Mutating a nanobody against an HTH psq-type domain-containing protein

The target was an HTH psq-type domain-containing protein from Pseudoalteromonas.

Target sequence: MLNNDPAFIEALKKISVHQLTITEASEQYHIPKRVLYKAARQQQVKQNKQKAYLIATQKRLQQSLRHVELELAGFS

Starting nanobody, numbered sequentially rather than by an antibody scheme: QVQLQESGGGLVQAGGSLRLSCAVSGILFSFANMYWYRQAPGKQRELVAIINTDDTTVYADSAKGRFTISRDNTKNTVYLQMDNLKPEDTAVYYCNALNGVTEYWGQGTQVTVSS

Predicted complex (target, then binder):
């Protein structure tokens, strides 16, 4: 439910892009540090999962590219 | 590289409607949270609307009931439908993307609402 508050979402965004520290965001948006810290941790877990997915996709695409390159080399 | 290109701004009479578009290239659009901001002359840039990667939306109080944000992941485009426009909505509207910890901004599109 806090995730629907525009001020809360903007505070987290500014923390994530390193524009504000948690302390600065807490003061500017009047949100307790504990709340911001917990949300920032949860956001980091979500970002790590996204990063892991992209790394796996990159590896799969690299293997596919290598296969195509080998097939092309067979034509010379 | 990464580009956010707004379009659809212009001059409209009060009570009218505009649909803004922001075409995004150079990132995986489906993994980006998308934002519309606006900046009126002499004022700070302010958040208007948010659409997250799961399509949930959040609106500033000034936009609720009048503006609708949406996204089309097949066209890599985010939209802002603005209805019942008022002179105080006059501003440069900016498209903004957050992909991980990296933030990207468009150049902005002018919206002018005459009374």
């Amino acid at each position: 439910m806090l995730n629907n508050d525009p001020a809360f979402i903007e505070a987290l965004k500014k923390i994530s892009v390193h524009q504000l520290t948690i302390t600065e965001a807490s003061e500017q948006y009047h949100i307790p540090k504990r709340v911001l810290y917990k949300a920032a941790r949860q956001q980091q877990v979500k970002q790590n999962k996204q990063k892991a997915y992209l790394i796996a996709t990159q590896k799969r695409l690299q293997q596919s590219l290598r296969h195509v390159e080998l097939e092309l080399a067979g034509f010379s | 590289q990464v580009q956010l290109q707004e379009s659809g701004g212009g001059l409209v009479q009060a009570g009218g409607s505009l649909r803004l578009s922001c075409a995004v290239s150079g990132i995986l659009f489906s993994f980006a949270n998308m934002y519309w901001y606006r900046q009126a002359p002499g004022k700070q840039r302010e958040l208007v609307a948010i659409i997250n990667t799961d399509d949930t939306t959040v609106y500033a109080d000034s936009a609720k009931g009048r503006f609708t944000i949406s996204r089309d992941n097949t066209k890599n485009t985010v939209y802002l439908q603005m209805d019942n426009l008022k002179p105080e909505d006059t501003a440069v509207y900016y498209c903004n993307a957050l992909n991980g910890v990296t933030e990207y901004w468009g150049q902005g599109t002018q919206v002018t609402v005459s009374s």

All structures and binding effects described here were computed, and only experiments could confirm them.

1. The double mutant L28F and I50P was predicted to stabilize the complex. In the binder's CDR1, Leu28 had rested against target Leu54, and the larger Phe28 reached target Tyr53 as well, plausibly because its ring covered more of this hydrophobic helix surface. In CDR2, Pro50 kept the contact that Ile50 had made with target Ile9. Binder Leu47 also met Ile9, and binder Thr53 gained a hydrogen bond to target Lys46. Neither mutation could be credited alone, and both went into the template, the best design so far.

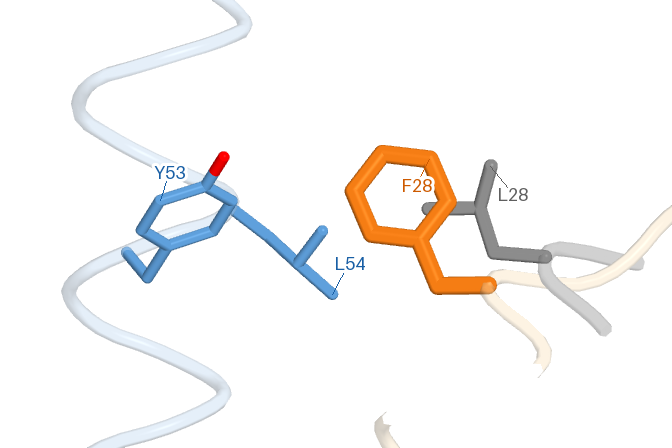
L28F with target Tyr53 and Leu54, showing the old side chain in gray, the new one in orange and target residues in blue. Here and below, any dashes link polar atoms that lie close in one sampled model; some don't hold up in repeat predictions, and the text doesn't count them.

2. Combining L98F and N99E in CDR3 gave a large predicted loss. Binder Leu98 had lain against target Lys13, while Asn99 had no consistent partner. The mutant could not be placed reliably on the target, so there were no new contacts to interpret. A bulky ring may have crowded Lys13, but the added negative charge could also have been responsible. The template stood.

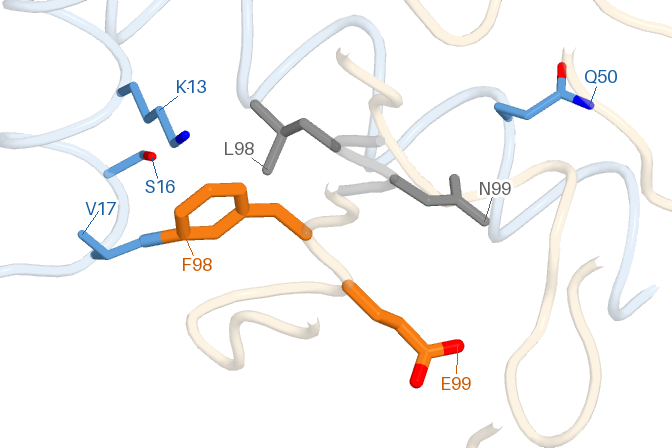
L98F and N99E with target Lys13, Ser16, Val17 and Gln50.

3. Y35F left predicted stability about the same and was not adopted. Both tyrosine and phenylalanine at this CDR1 position leaned on target Lys13, and a hydrogen bond appeared between binder Asn52 and target Lys46. The tyrosine hydroxyl seemed dispensable, as would be expected if the ring did the work against the lysine's hydrocarbon stem.

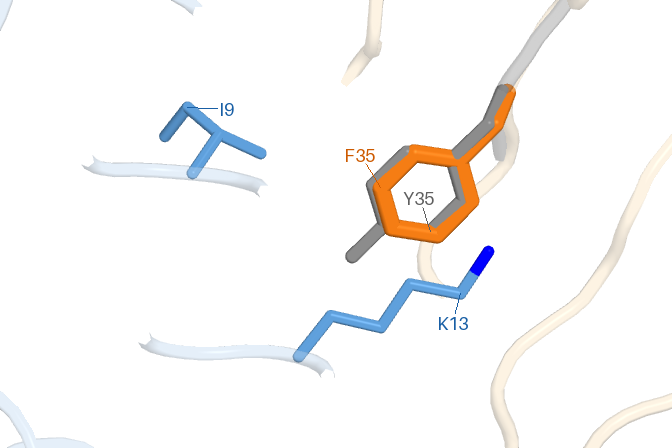
Y35F with target Ile9 and Lys13.

4. N52L brought a predicted gain and joined the template. Asn52 in CDR2 had made no lasting contact in the template, whereas Leu52 grazed target Ile9. Framework Leu47 meanwhile shifted from target Ile9 to Glu10. A nonpolar side chain probably suited the neighborhood of an isoleucine better than an amide did, although so light a contact offered only a partial explanation.

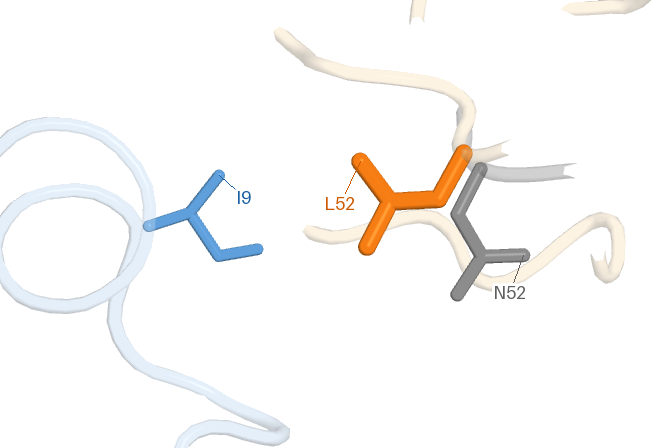
N52L with target Ile9.

5. D54E was predicted to destabilize the complex and was dropped. Either acid at this CDR2 position only brushed target Lys46, but in the mutant, binder Val58 lost its contacts with target Asn4, Asp5 and Pro6. The extra methylene may have changed how the loop sat, showing that even a conservative mutation can have effects beyond its own site.

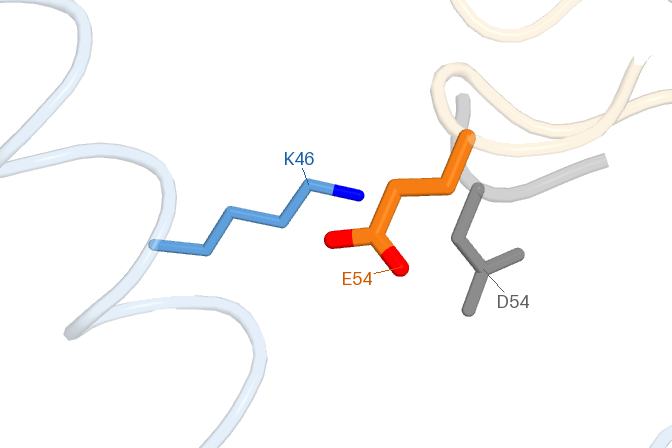
D54E with target Lys46.

6. With N99R, the prediction was essentially unchanged, and the template kept its asparagine. Neither side chain at this CDR3 position engaged the target consistently, so the new positive charge apparently had little to act on.

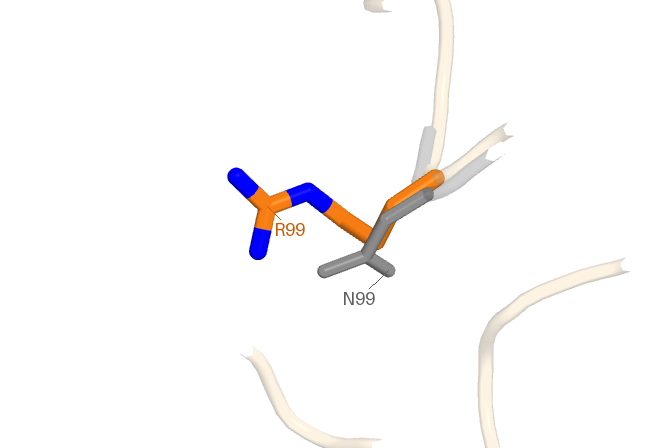
N99R, with no target residue near enough to be drawn.

7. Pairing F31Y with D54E produced a predicted loss. In CDR1, Phe31 had contacted target Gln50, Tyr53 and Leu54. Tyr31 let go of Tyr53, as did binder Phe28. Binder Glu54 now formed a salt bridge with target Lys46, but binder Val58 again parted from target Asn4 and Asp5. The ion pair apparently did not repay the lost packing. Because D54E had been unfavorable alone, the new hydroxyl could not be assigned the blame. Neither mutation was kept.

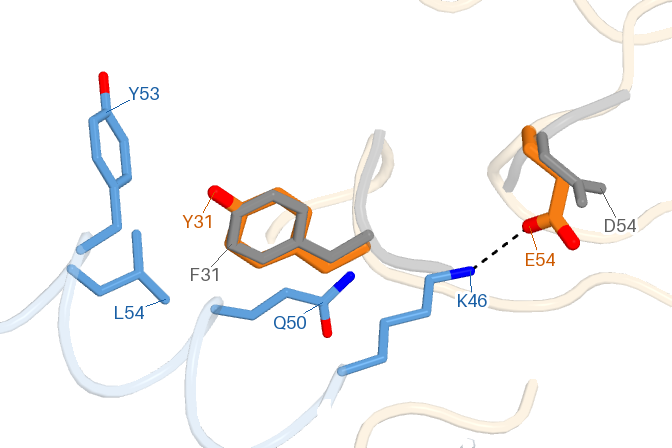
F31Y and D54E with target Lys46, Gln50, Tyr53 and Leu54.

8. P50D was predicted to destabilize the complex severely. Pro50 in CDR2 had sat against target Ile9, and with aspartate no dependable binding arrangement emerged. Isoleucine and proline had both offered a nonpolar surface here, whereas a carboxylate would probably have had to shed water with no polar partner in return. Proline stayed.

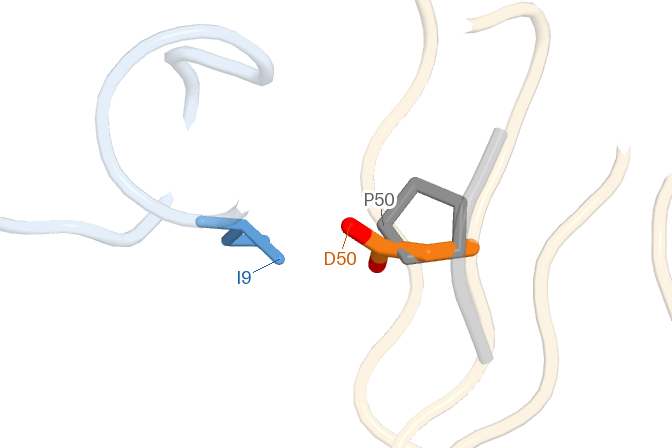
P50D with target Ile9, the mutant overlaid on the template's pose.

9. A large predicted loss followed N96K, which was discarded. Asn96 in CDR3 had formed a hydrogen bond with target Lys13, and the mutant's position on the target was uncertain. The likely reason was that lysine removed a hydrogen bond acceptor and set a longer, positive side chain beside another positive charge.

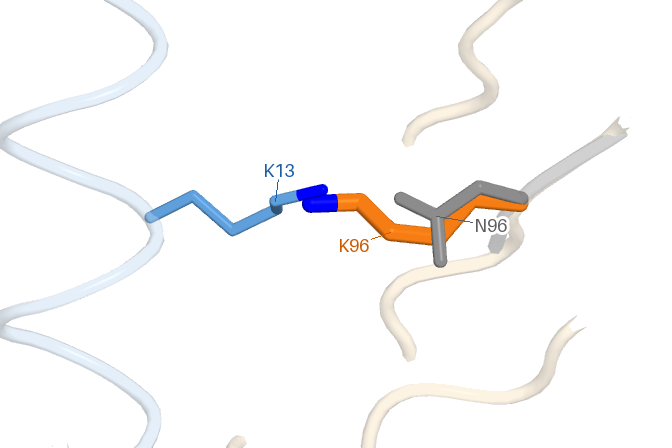
N96K with target Lys13, the mutant overlaid on the template's pose.

10. Y35I was predicted to be strongly destabilizing, so the template retained tyrosine. Binder Tyr35 had supported target Lys13, and the isoleucine mutant found no convincing fit. Since phenylalanine had been tolerated, hydrophobicity alone seemed insufficient. The site probably needed the reach and flat face of a ring, which a short, branched side chain could not supply.

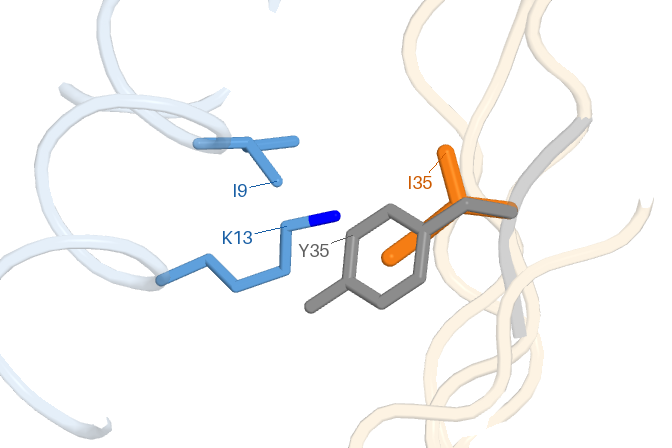
Y35I with target Ile9 and Lys13, the mutant overlaid on the template's pose.

11. V58A was predicted to stabilize the complex and was carried forward. Val58 in CDR2 had touched target Asn4, Asp5, Pro6 and Ile9, while Ala58 kept only Asn4 and Pro6. The contacts alone did not explain the gain, though a smaller side chain may have fitted more comfortably against the target's N-terminal loop.

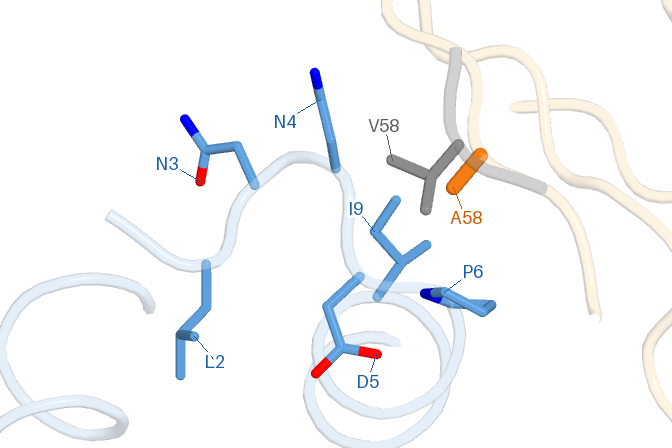
V58A with target Leu2, Asn3, Asn4, Asp5, Pro6 and Ile9.

12. For Y59K, the result was a predicted loss, and tyrosine was retained. Both side chains at this CDR2 position made only glancing contact with target Pro6, so the interface offered no clear explanation.

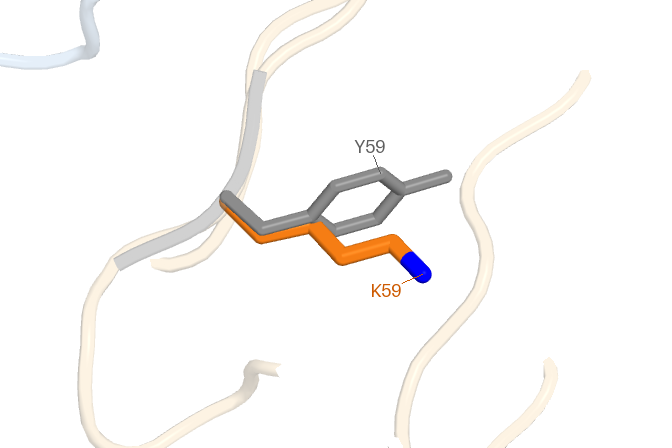
Y59K, with no target residue near enough to be drawn.

13. Together, T53F and Y59M were predicted to destabilize the complex. In CDR2, Phe53 replaced threonine's hydrogen bond to target Lys46 with packing against Lys46 and Gln50, while Met59 remained at the fringe of target Pro6. Binder Asp54 gained a salt bridge to Lys46, but binder Leu52 lost target Ile9. A ring may have been a poor match for these polar partners, yet replacing binder Tyr59 had already carried a predicted cost, so the cause stayed unresolved. Both mutations were set aside.

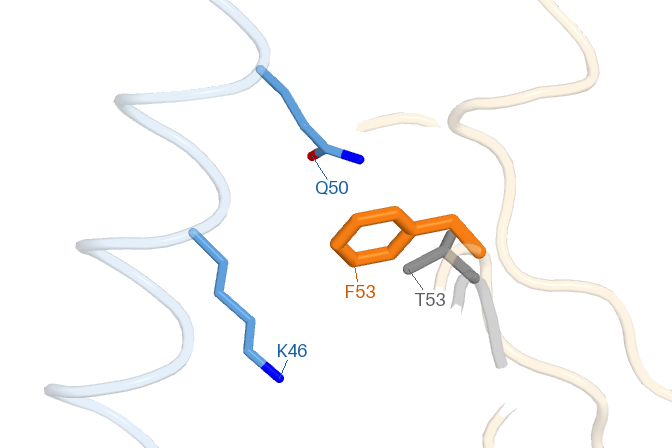
T53F with target Lys46 and Gln50.

14. V101L made no appreciable difference to predicted stability and was left out. Val101 in CDR3 had skimmed target Ser16 and Val17, and Leu101 settled more fully against Ser16. Extra hydrocarbon beside a small polar residue presumably offered little benefit.

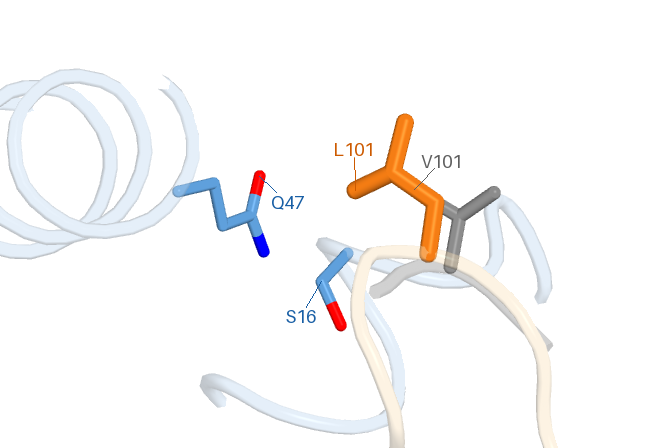
V101L with target Ser16 and Gln47.

15. The mutant carrying Y59S and E103I showed a large predicted loss and was rejected. Glu103 in CDR3 had formed a salt bridge with target Lys13, whereas binder Tyr59 had hardly reached target Pro6. No trustworthy placement was found for the mutant. Removing the lysine's countercharge was a plausible cause, but E103I was never tried alone, and the loss of tyrosine may have contributed.

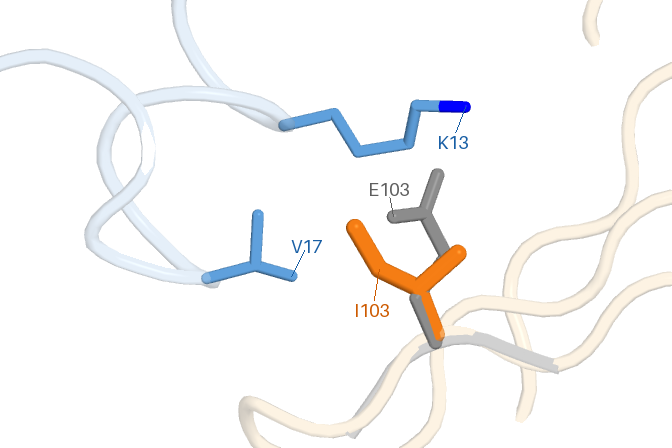
E103I with target Lys13 and Val17, the mutant overlaid on the template's pose.

16. T53D yielded a predicted gain and entered the template. Where binder Thr53 had offered target Lys46 a hydrogen bond, Asp53 formed a salt bridge with it and added a hydrogen bond to target Gln50. A short carboxylate seemed well suited to this spot, able to meet both the charged amine and the amide one helical turn away.

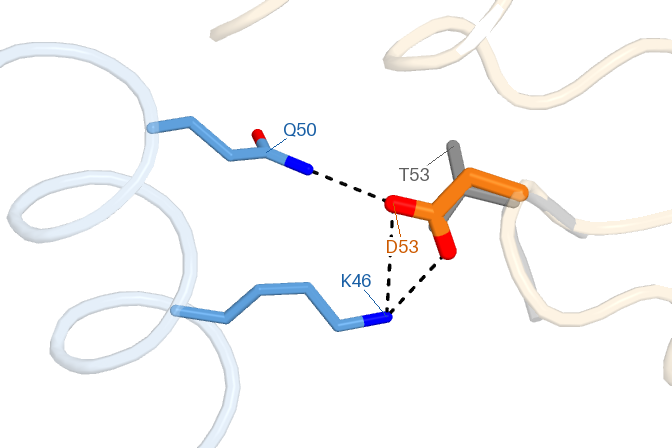
T53D with target Lys46 and Gln50.

The best design overall combined L28F, I50P, N52L, T53D and V58A. It showed a large predicted gain over the starting nanobody, and its interface was modelled with confidence.

Final sequence: QVQLQESGGGLVQAGGSLRLSCAVSGIFFSFANMYWYRQAPGKQRELVAPILDDDTTAYADSAKGRFTISRDNTKNTVYLQMDNLKPEDTAVYYCNALNGVTEYWGQGTQVTVSS

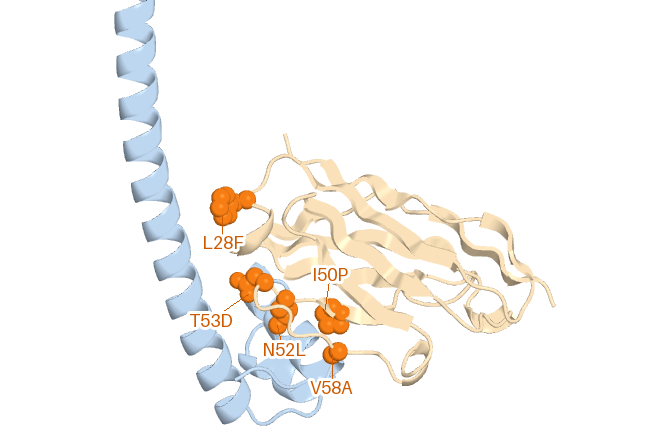
The whole final complex, with the target in pale blue, the binder in pale orange and the side chains that differ from the start as orange spheres.

The predictions favored a binder that surrounded target Lys13 with complementary chemistry: an aromatic ring at binder position 35, nonpolar packing from Leu98, hydrogen bonds from Tyr37 and Asn96, and a negative charge from Glu103. On the target's other contacted helix, they favored binder Phe28 and Phe31 against target Tyr53 and Leu54, and aspartate at binder position 53 facing target Lys46 and Gln50. Near the target's N-terminus, the preferred design presented nonpolar side chains, with Pro50 and Leu52 on target Ile9, Leu47 on target Pro6 and Glu10, and a small Ala58 beside target Asn4 and Pro6.

In the binder, the predictions argued against aspartate at 50, lysine at 96, isoleucine in place of the ring at 35 and a longer acid at 54. Every mutant that replaced Tyr59 also fared worse, as did the double mutants that disturbed Phe31, Leu98 or Glu103, while single mutations at 99 and 101 offered no predicted advantage.